# Shaping a minibinder for a SnoaL-like domain protein

How can a small helical protein grip a surface built largely from loops and the end of a helix? This site on a bacterial SnoaL-like domain protein mixes greasy side chains, which favor burial, with exposed backbone, which needs hydrogen-bond partners.

Target: MVSNKVQRFLNSWKEGVIAIGKVYVNGGDYKKYAQEFISSHYAFSTEKVLFKPTFTKTKIFRNAQDEALSYFVKGDCEEDHGFALKPWEAITLKELNTIEENELIVAMGTLSFKPINLDQTTLVAFTFLLIDIDNALKIKVHHSSPVL

Starting 70-residue binder: MSALVENFKENAEFQKENFLDLTPEEFEKQVRYMLENREKKATPEERREMRAIADAVIAEYAEEYRRRNQ

Backbone model:
């Protein structure tokens, strides 16, 4: 049984990634939007955060906010191309399992990413360790891998 | 060149430089999708300018794609 708080977090995260792509396509300030997305969903401002994005292979971990930003919208990391700038049409939760112990919530599941105009979806397995900061869940650990 | 056209040019060039795994057909689809969304708030002159930019960027990508695969 998944709490409403975890469901709201996952929806917000999915909607945020899609929205970064929409801002980009429409000529808006997508990097500013992405920075706000990261600040509202990842605990970088108050906590140590560990992040292994799905497709990193050279700078594998993105444990600083600017490194995470580079993965989503292309910054200083050479291997990046902007994961959110695909852009995505839809992100669908396919499977979700949770562990809630004490103050920690682990969410582990699969997300299907459907790109605009392209045929191939991308299936990703994810793990979030979520913590409550000021009555909002934020990511402290994010690890993901491709499912192929 | 208006700010709208300049922004489109920057973002289309960014796509050409950063989305190297797409086929020329896929790349064209993505650039024309961006163009279609930007045209909704464009004057007729801005549309003409953006369409010319899109055609050029798509052609350049296709040429670079062929070169990379030789």

All structures and binding outcomes here are computed, not measured. Each candidate carries substitutions made on the incumbent, the best binder so far.

## Candidate 1

Q: The N7->L, Q15->K, Y33->H variant and the incumbent are predicted to bind about equally. True or false?

A: False; predicted binding is far worse, with no reliable pose. Binder N7 and Q15 only graze the target, whereas Y33 rests against target V25 and I116. Smaller, more polar histidine may cover these greasy residues poorly.

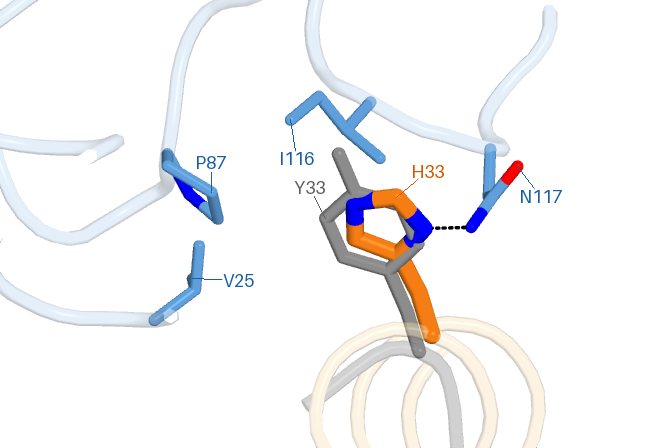
Y33->H near target V25 and I116, with the old side chain gray, the new one orange and target residues blue. Here and below, any dashes link polar atoms that lie close in one sampled model; the text follows the consensus of the predictions, so the two can differ.

## Candidate 2

Q: How do E26->D and K29->P affect predicted binding?

A: Very negatively, and the pose becomes uncertain. In the incumbent's second helix, E26 leans on target L118 and K29 brushes target N117. Aspartate shortens the reach, and proline may disrupt the helix.

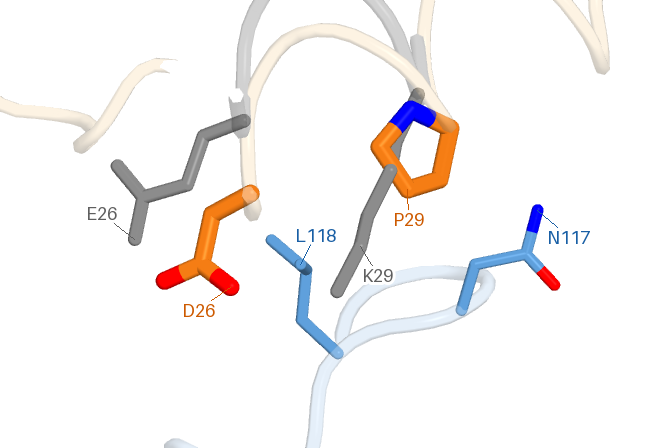
E26->D and K29->P beside target N117 and L118.

## Candidate 3

Q: Would adopting Y33->V and R38->H improve predicted binding?

A: No, it is a large setback, without a dependable pose. Binder Y33 covers target V25 and I116, while R38 hydrogen-bonds to the backbone of target Y24 and V25. Both replacements may be too short.

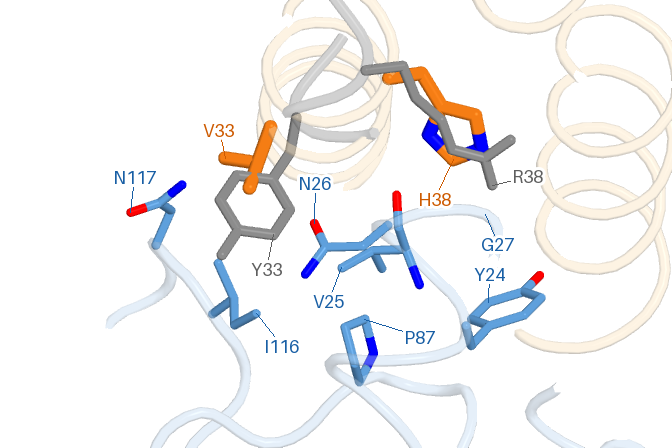
Y33->V and R38->H near target Y24, V25 and I116.

## Candidate 4

Q: Do N11->R, Q15->M and E36->K leave predicted affinity unchanged?

A: No, it rises greatly, and all three carry forward. In the first helix, R11 keeps asparagine's backbone hydrogen bond and packing with target Y24. It adds bonds to the backbone of target Y24 and G28, and lies against target G27 and Y30. Arginine's long stem and hydrogen-donating tip plausibly suit this mixed surface.

Binder M15 packs against target Y24, which glutamine only grazed, and N7 gains a bond to target G27's backbone. Binder position 36 makes no lasting contact either way.

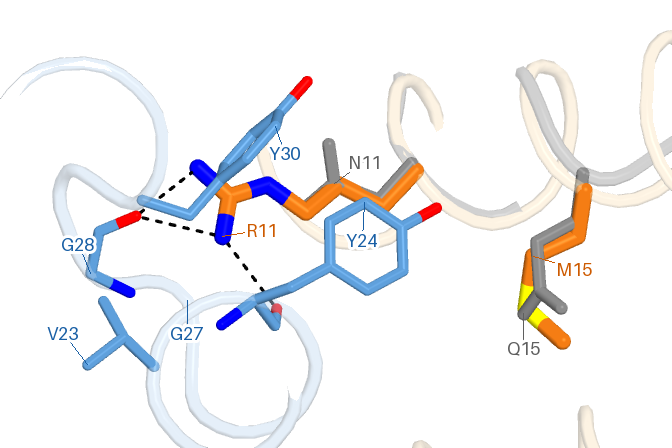
N11->R and Q15->M beside target Y24, G27, G28 and Y30.

## Candidate 5

Q: The R11->W, Q30->A, K41->N variant should match the incumbent in modelled binding. True or false?

A: False; it fares far worse and has no trustworthy pose. Tryptophan cannot reproduce arginine's several hydrogen bonds, and alanine cannot make binder Q30's bond to target I116's backbone. Either loss could matter.

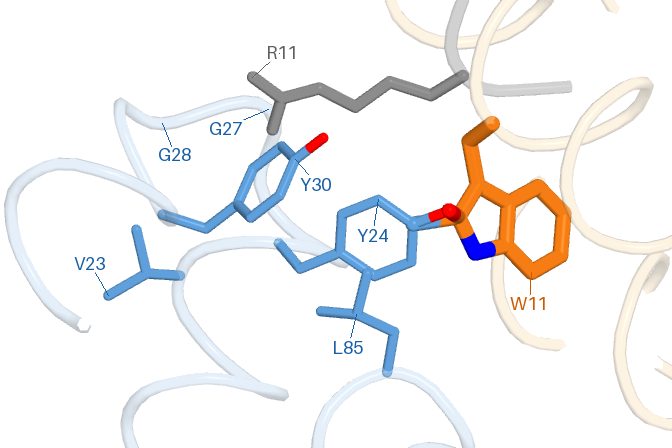
R11->W near target Y24, G28 and Y30.

## Candidate 6

Q: What do R11->K, N37->H and K41->R do to predicted binding?

A: They weaken it sharply. Binder K11 still touches target Y24 and Y30, but the position's hydrogen bonds vanish, as does binder N7's. H37 retains contact with target V25, and R41 gains a bond to target N26's backbone. Positive charge alone seems insufficient at position 11.

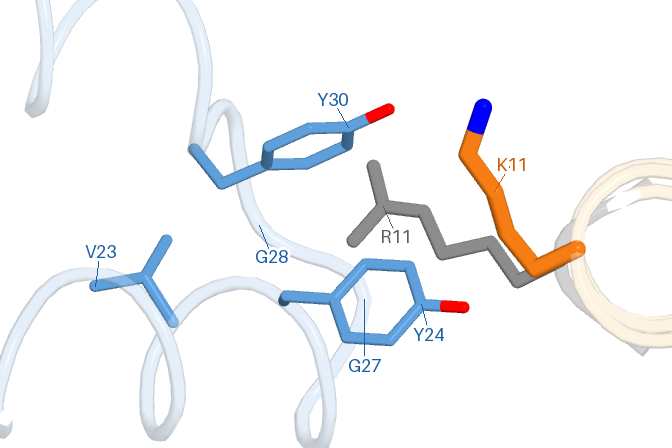
R11->K near target Y24, G28 and Y30.

## Candidate 7

Q: Would a Q30->E, R38->W variant be a better predicted binder?

A: No, a far worse one, with no convincing pose. Binder Q30 and R38 bond to the backbone of target I116 and V25, respectively. Glutamate cannot donate such a bond, and rigid tryptophan may fit badly.

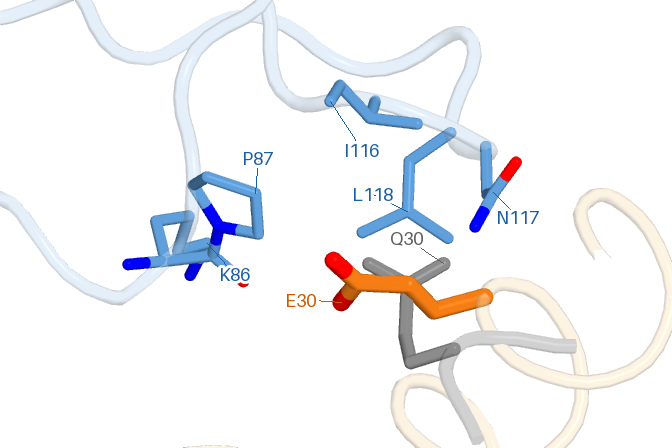
Q30->E beside target K86, I116 and L118.

## Candidate 8

Q: Does predicted affinity survive R11->Q, D21->E and E26->D?

A: No, it drops steeply. Binder E21, in the loop, gains a salt bridge to target K86, and D26 still touches target L118. However, Q11 bonds and packs only with target Y24, and binder N7 and M15 lose their contacts. The salt bridge apparently cannot compensate.

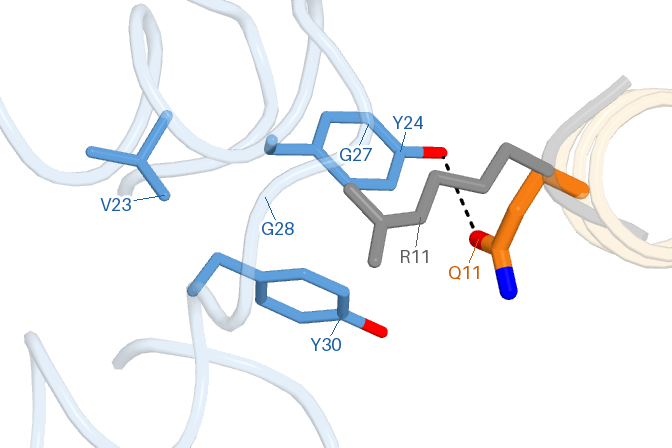
R11->Q near target Y24, G27 and G28.

## Candidate 9

Q: With R11->Y and E26->I, predicted binding stays about level. True or false?

A: False; it is much weaker, and the pose is unresolved. Isoleucine might suit target L118, but tyrosine's single hydroxyl is unlikely to replace binder R11's bonds to the target backbone.

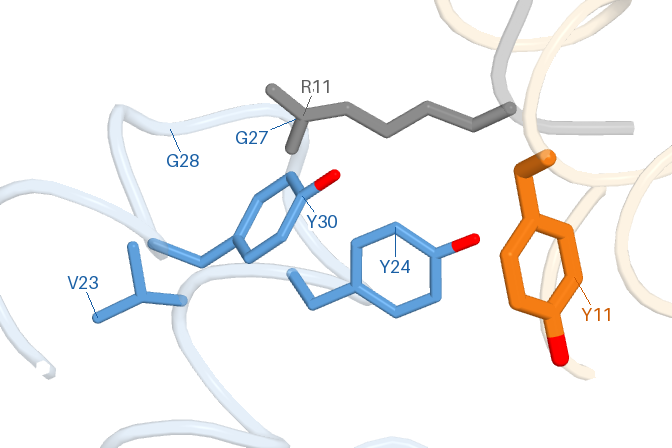
R11->Y near target Y24, G28 and Y30.

## Candidate 10

Q: How does modelled binding respond to N7->D, F19->Y and Y33->F?

A: Very badly. Binder Y19 adds bonds to the backbone of target L85 and K86, and F33 keeps target V25 and I116 covered. However, D7 loses asparagine's bond to target G27's backbone, perhaps because aspartate lacks a side-chain donor. Binder N37 also leaves target V25.

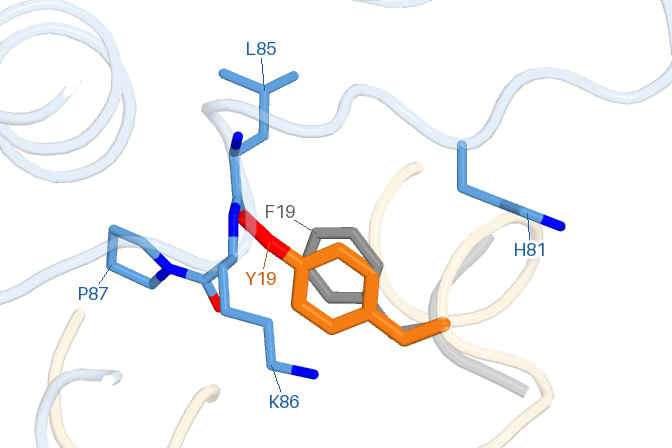
F19->Y beside target L85 and K86.

## Candidate 11

Q: Would switching to N18->H, L22->K and R38->M strengthen predicted binding?

A: No, it is a setback, and the binder docks differently. Binder H18 meets target F55 and K57, abandoning asparagine's backbone bond with target H81. M38 moves from target V25 and N26 to N117, and K22 only skims the target. The shift obscures individual effects.

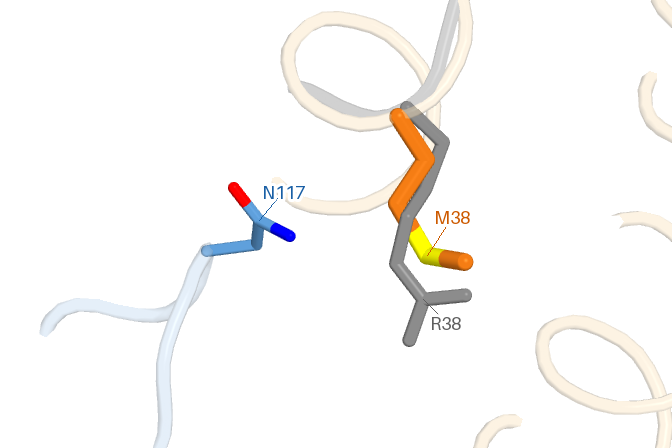
R38->M near target N117, with the old binder superimposed on the new pose.

## Candidate 12

Q: Is predicted affinity intact after E28->R and K41->R?

A: Yes, it is about the same, and the incumbent stays. Binder position 28 has no stable contact either way. R41 bonds to the backbone of target N26, which lysine merely brushed, but binder M15 and R38 lose packing. These effects may cancel.

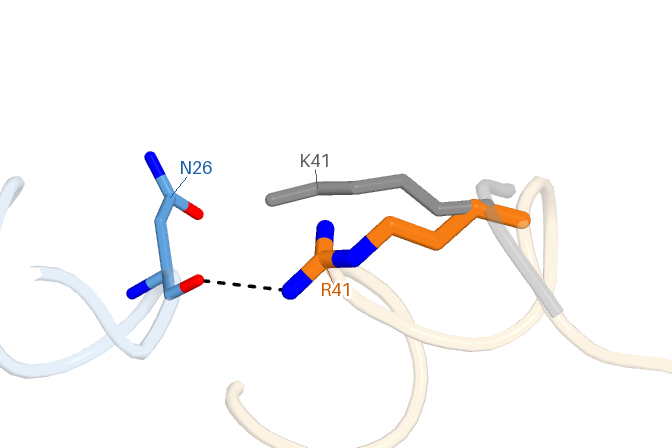
K41->R beside target N26.

## Candidate 13

Q: The N7->Q, Q30->Y variant is predicted to equal the incumbent. True or false?

A: False; it falls far behind. Binder Q7 preserves the bond to target G27. The new tyrosine packs against target K86, P87 and L118 but forfeits the bond to I116. Binder R11's backbone bond and M15's packing with target Y24 also disappear, so the bulky ring may displace the binder.

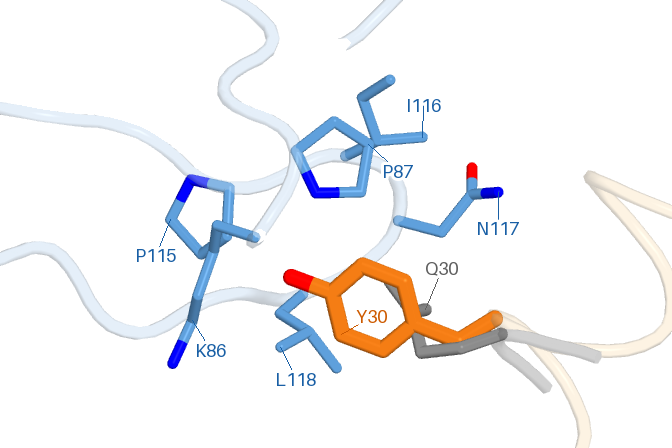
Q30->Y among target K86, P87, I116 and L118.

## Candidate 14

Q: How is predicted binding affected by Q30->L and R38->M?

A: Positively, and both join the incumbent. Binder L30 exchanges contacts with target I116 and L118 for packing against P87. M38 gives up the bond to target V25 and lies along target N26 and G27. Nonpolar side chains may be cheaper to bury here, though neither substitution is tested alone.

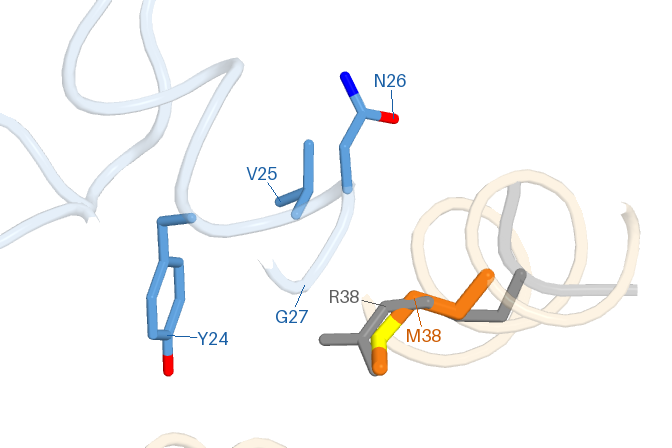
R38->M beside target V25, N26 and G27.

## Candidate 15

Q: Would taking R11->N, N18->Q and L30->Q improve the predicted interaction?

A: No, it is a major setback, in a different pose. Binder N11 meets target K86, far from arginine's partners around Y24. Q18 trades target H81 for F55, K86 and T122, and Q30 loses leucine's contact with target P87. Removing these anchors plausibly lets the binder slide.

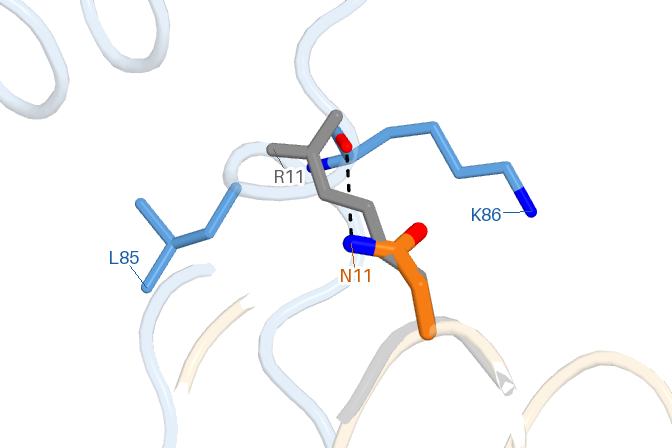
R11->N near target L85 and K86, with the old binder superimposed on the new pose.

## Candidate 16

Q: Do M15->S, N18->D and L30->V preserve predicted affinity?

A: No, it falls heavily. Binder S15 swaps packing on target Y24 for a hydrogen bond, D18 touches target H81 without the backbone bond, and V30 scarcely reaches target P87. Reduced nonpolar coverage is one plausible cause.

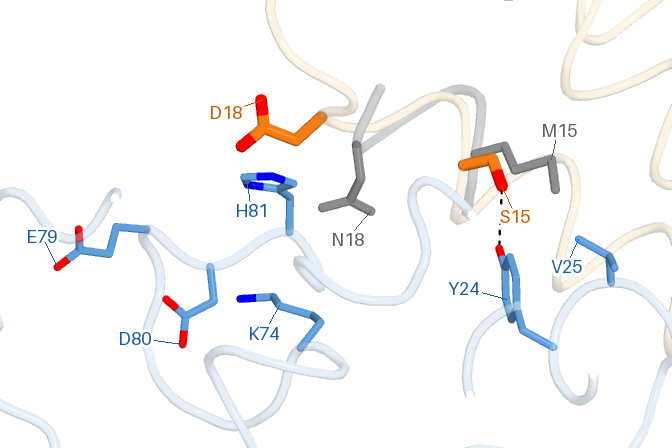
M15->S and N18->D near target Y24 and H81.

## The final design

Candidate 14 is the overall best, carrying N11->R, Q15->M, Q30->L, E36->K and R38->M. Its modelled interface is confident, and its predicted binding far exceeds the starting binder's.

Final sequence: MSALVENFKERAEFMKENFLDLTPEEFEKLVRYMLKNMEKKATPEERREMRAIADAVIAEYAEEYRRRNQ

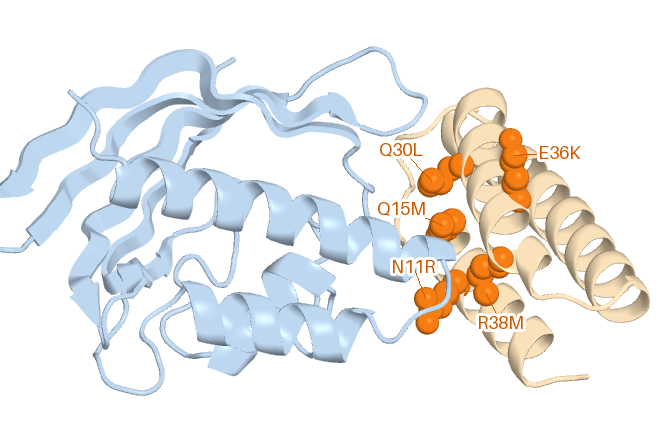
The final complex, with the target pale blue, the binder pale orange and substituted side chains as orange spheres.

## What the target wants

The predictions favor arginine at binder position 11, bonding to the backbone of target Y24, G27 and G28 while packing against Y24 and Y30. Binder N7 and N18 add hydrogen bonds with target G27 and H81.

Around these bonds, the models favor hydrophobic coverage: binder F14 and M15 on target Y24, F14 and F19 on target L85, and Y33 and M34 on target V25, with Y33 also reaching I116. Medium-sized nonpolar residues suit binder positions 30 and 38, leucine against target P87 and methionine along target N26 and G27. Binder E26 rests on target L118.

Because substitutions come in groups, individual blame remains uncertain. Still, the predictions argue against replacing binder R11, shrinking positions 15, 30 or 33, putting large rings at 30 or 38, or introducing proline into the second helix. An extra hydrogen bond or salt bridge does not by itself signal better predicted binding.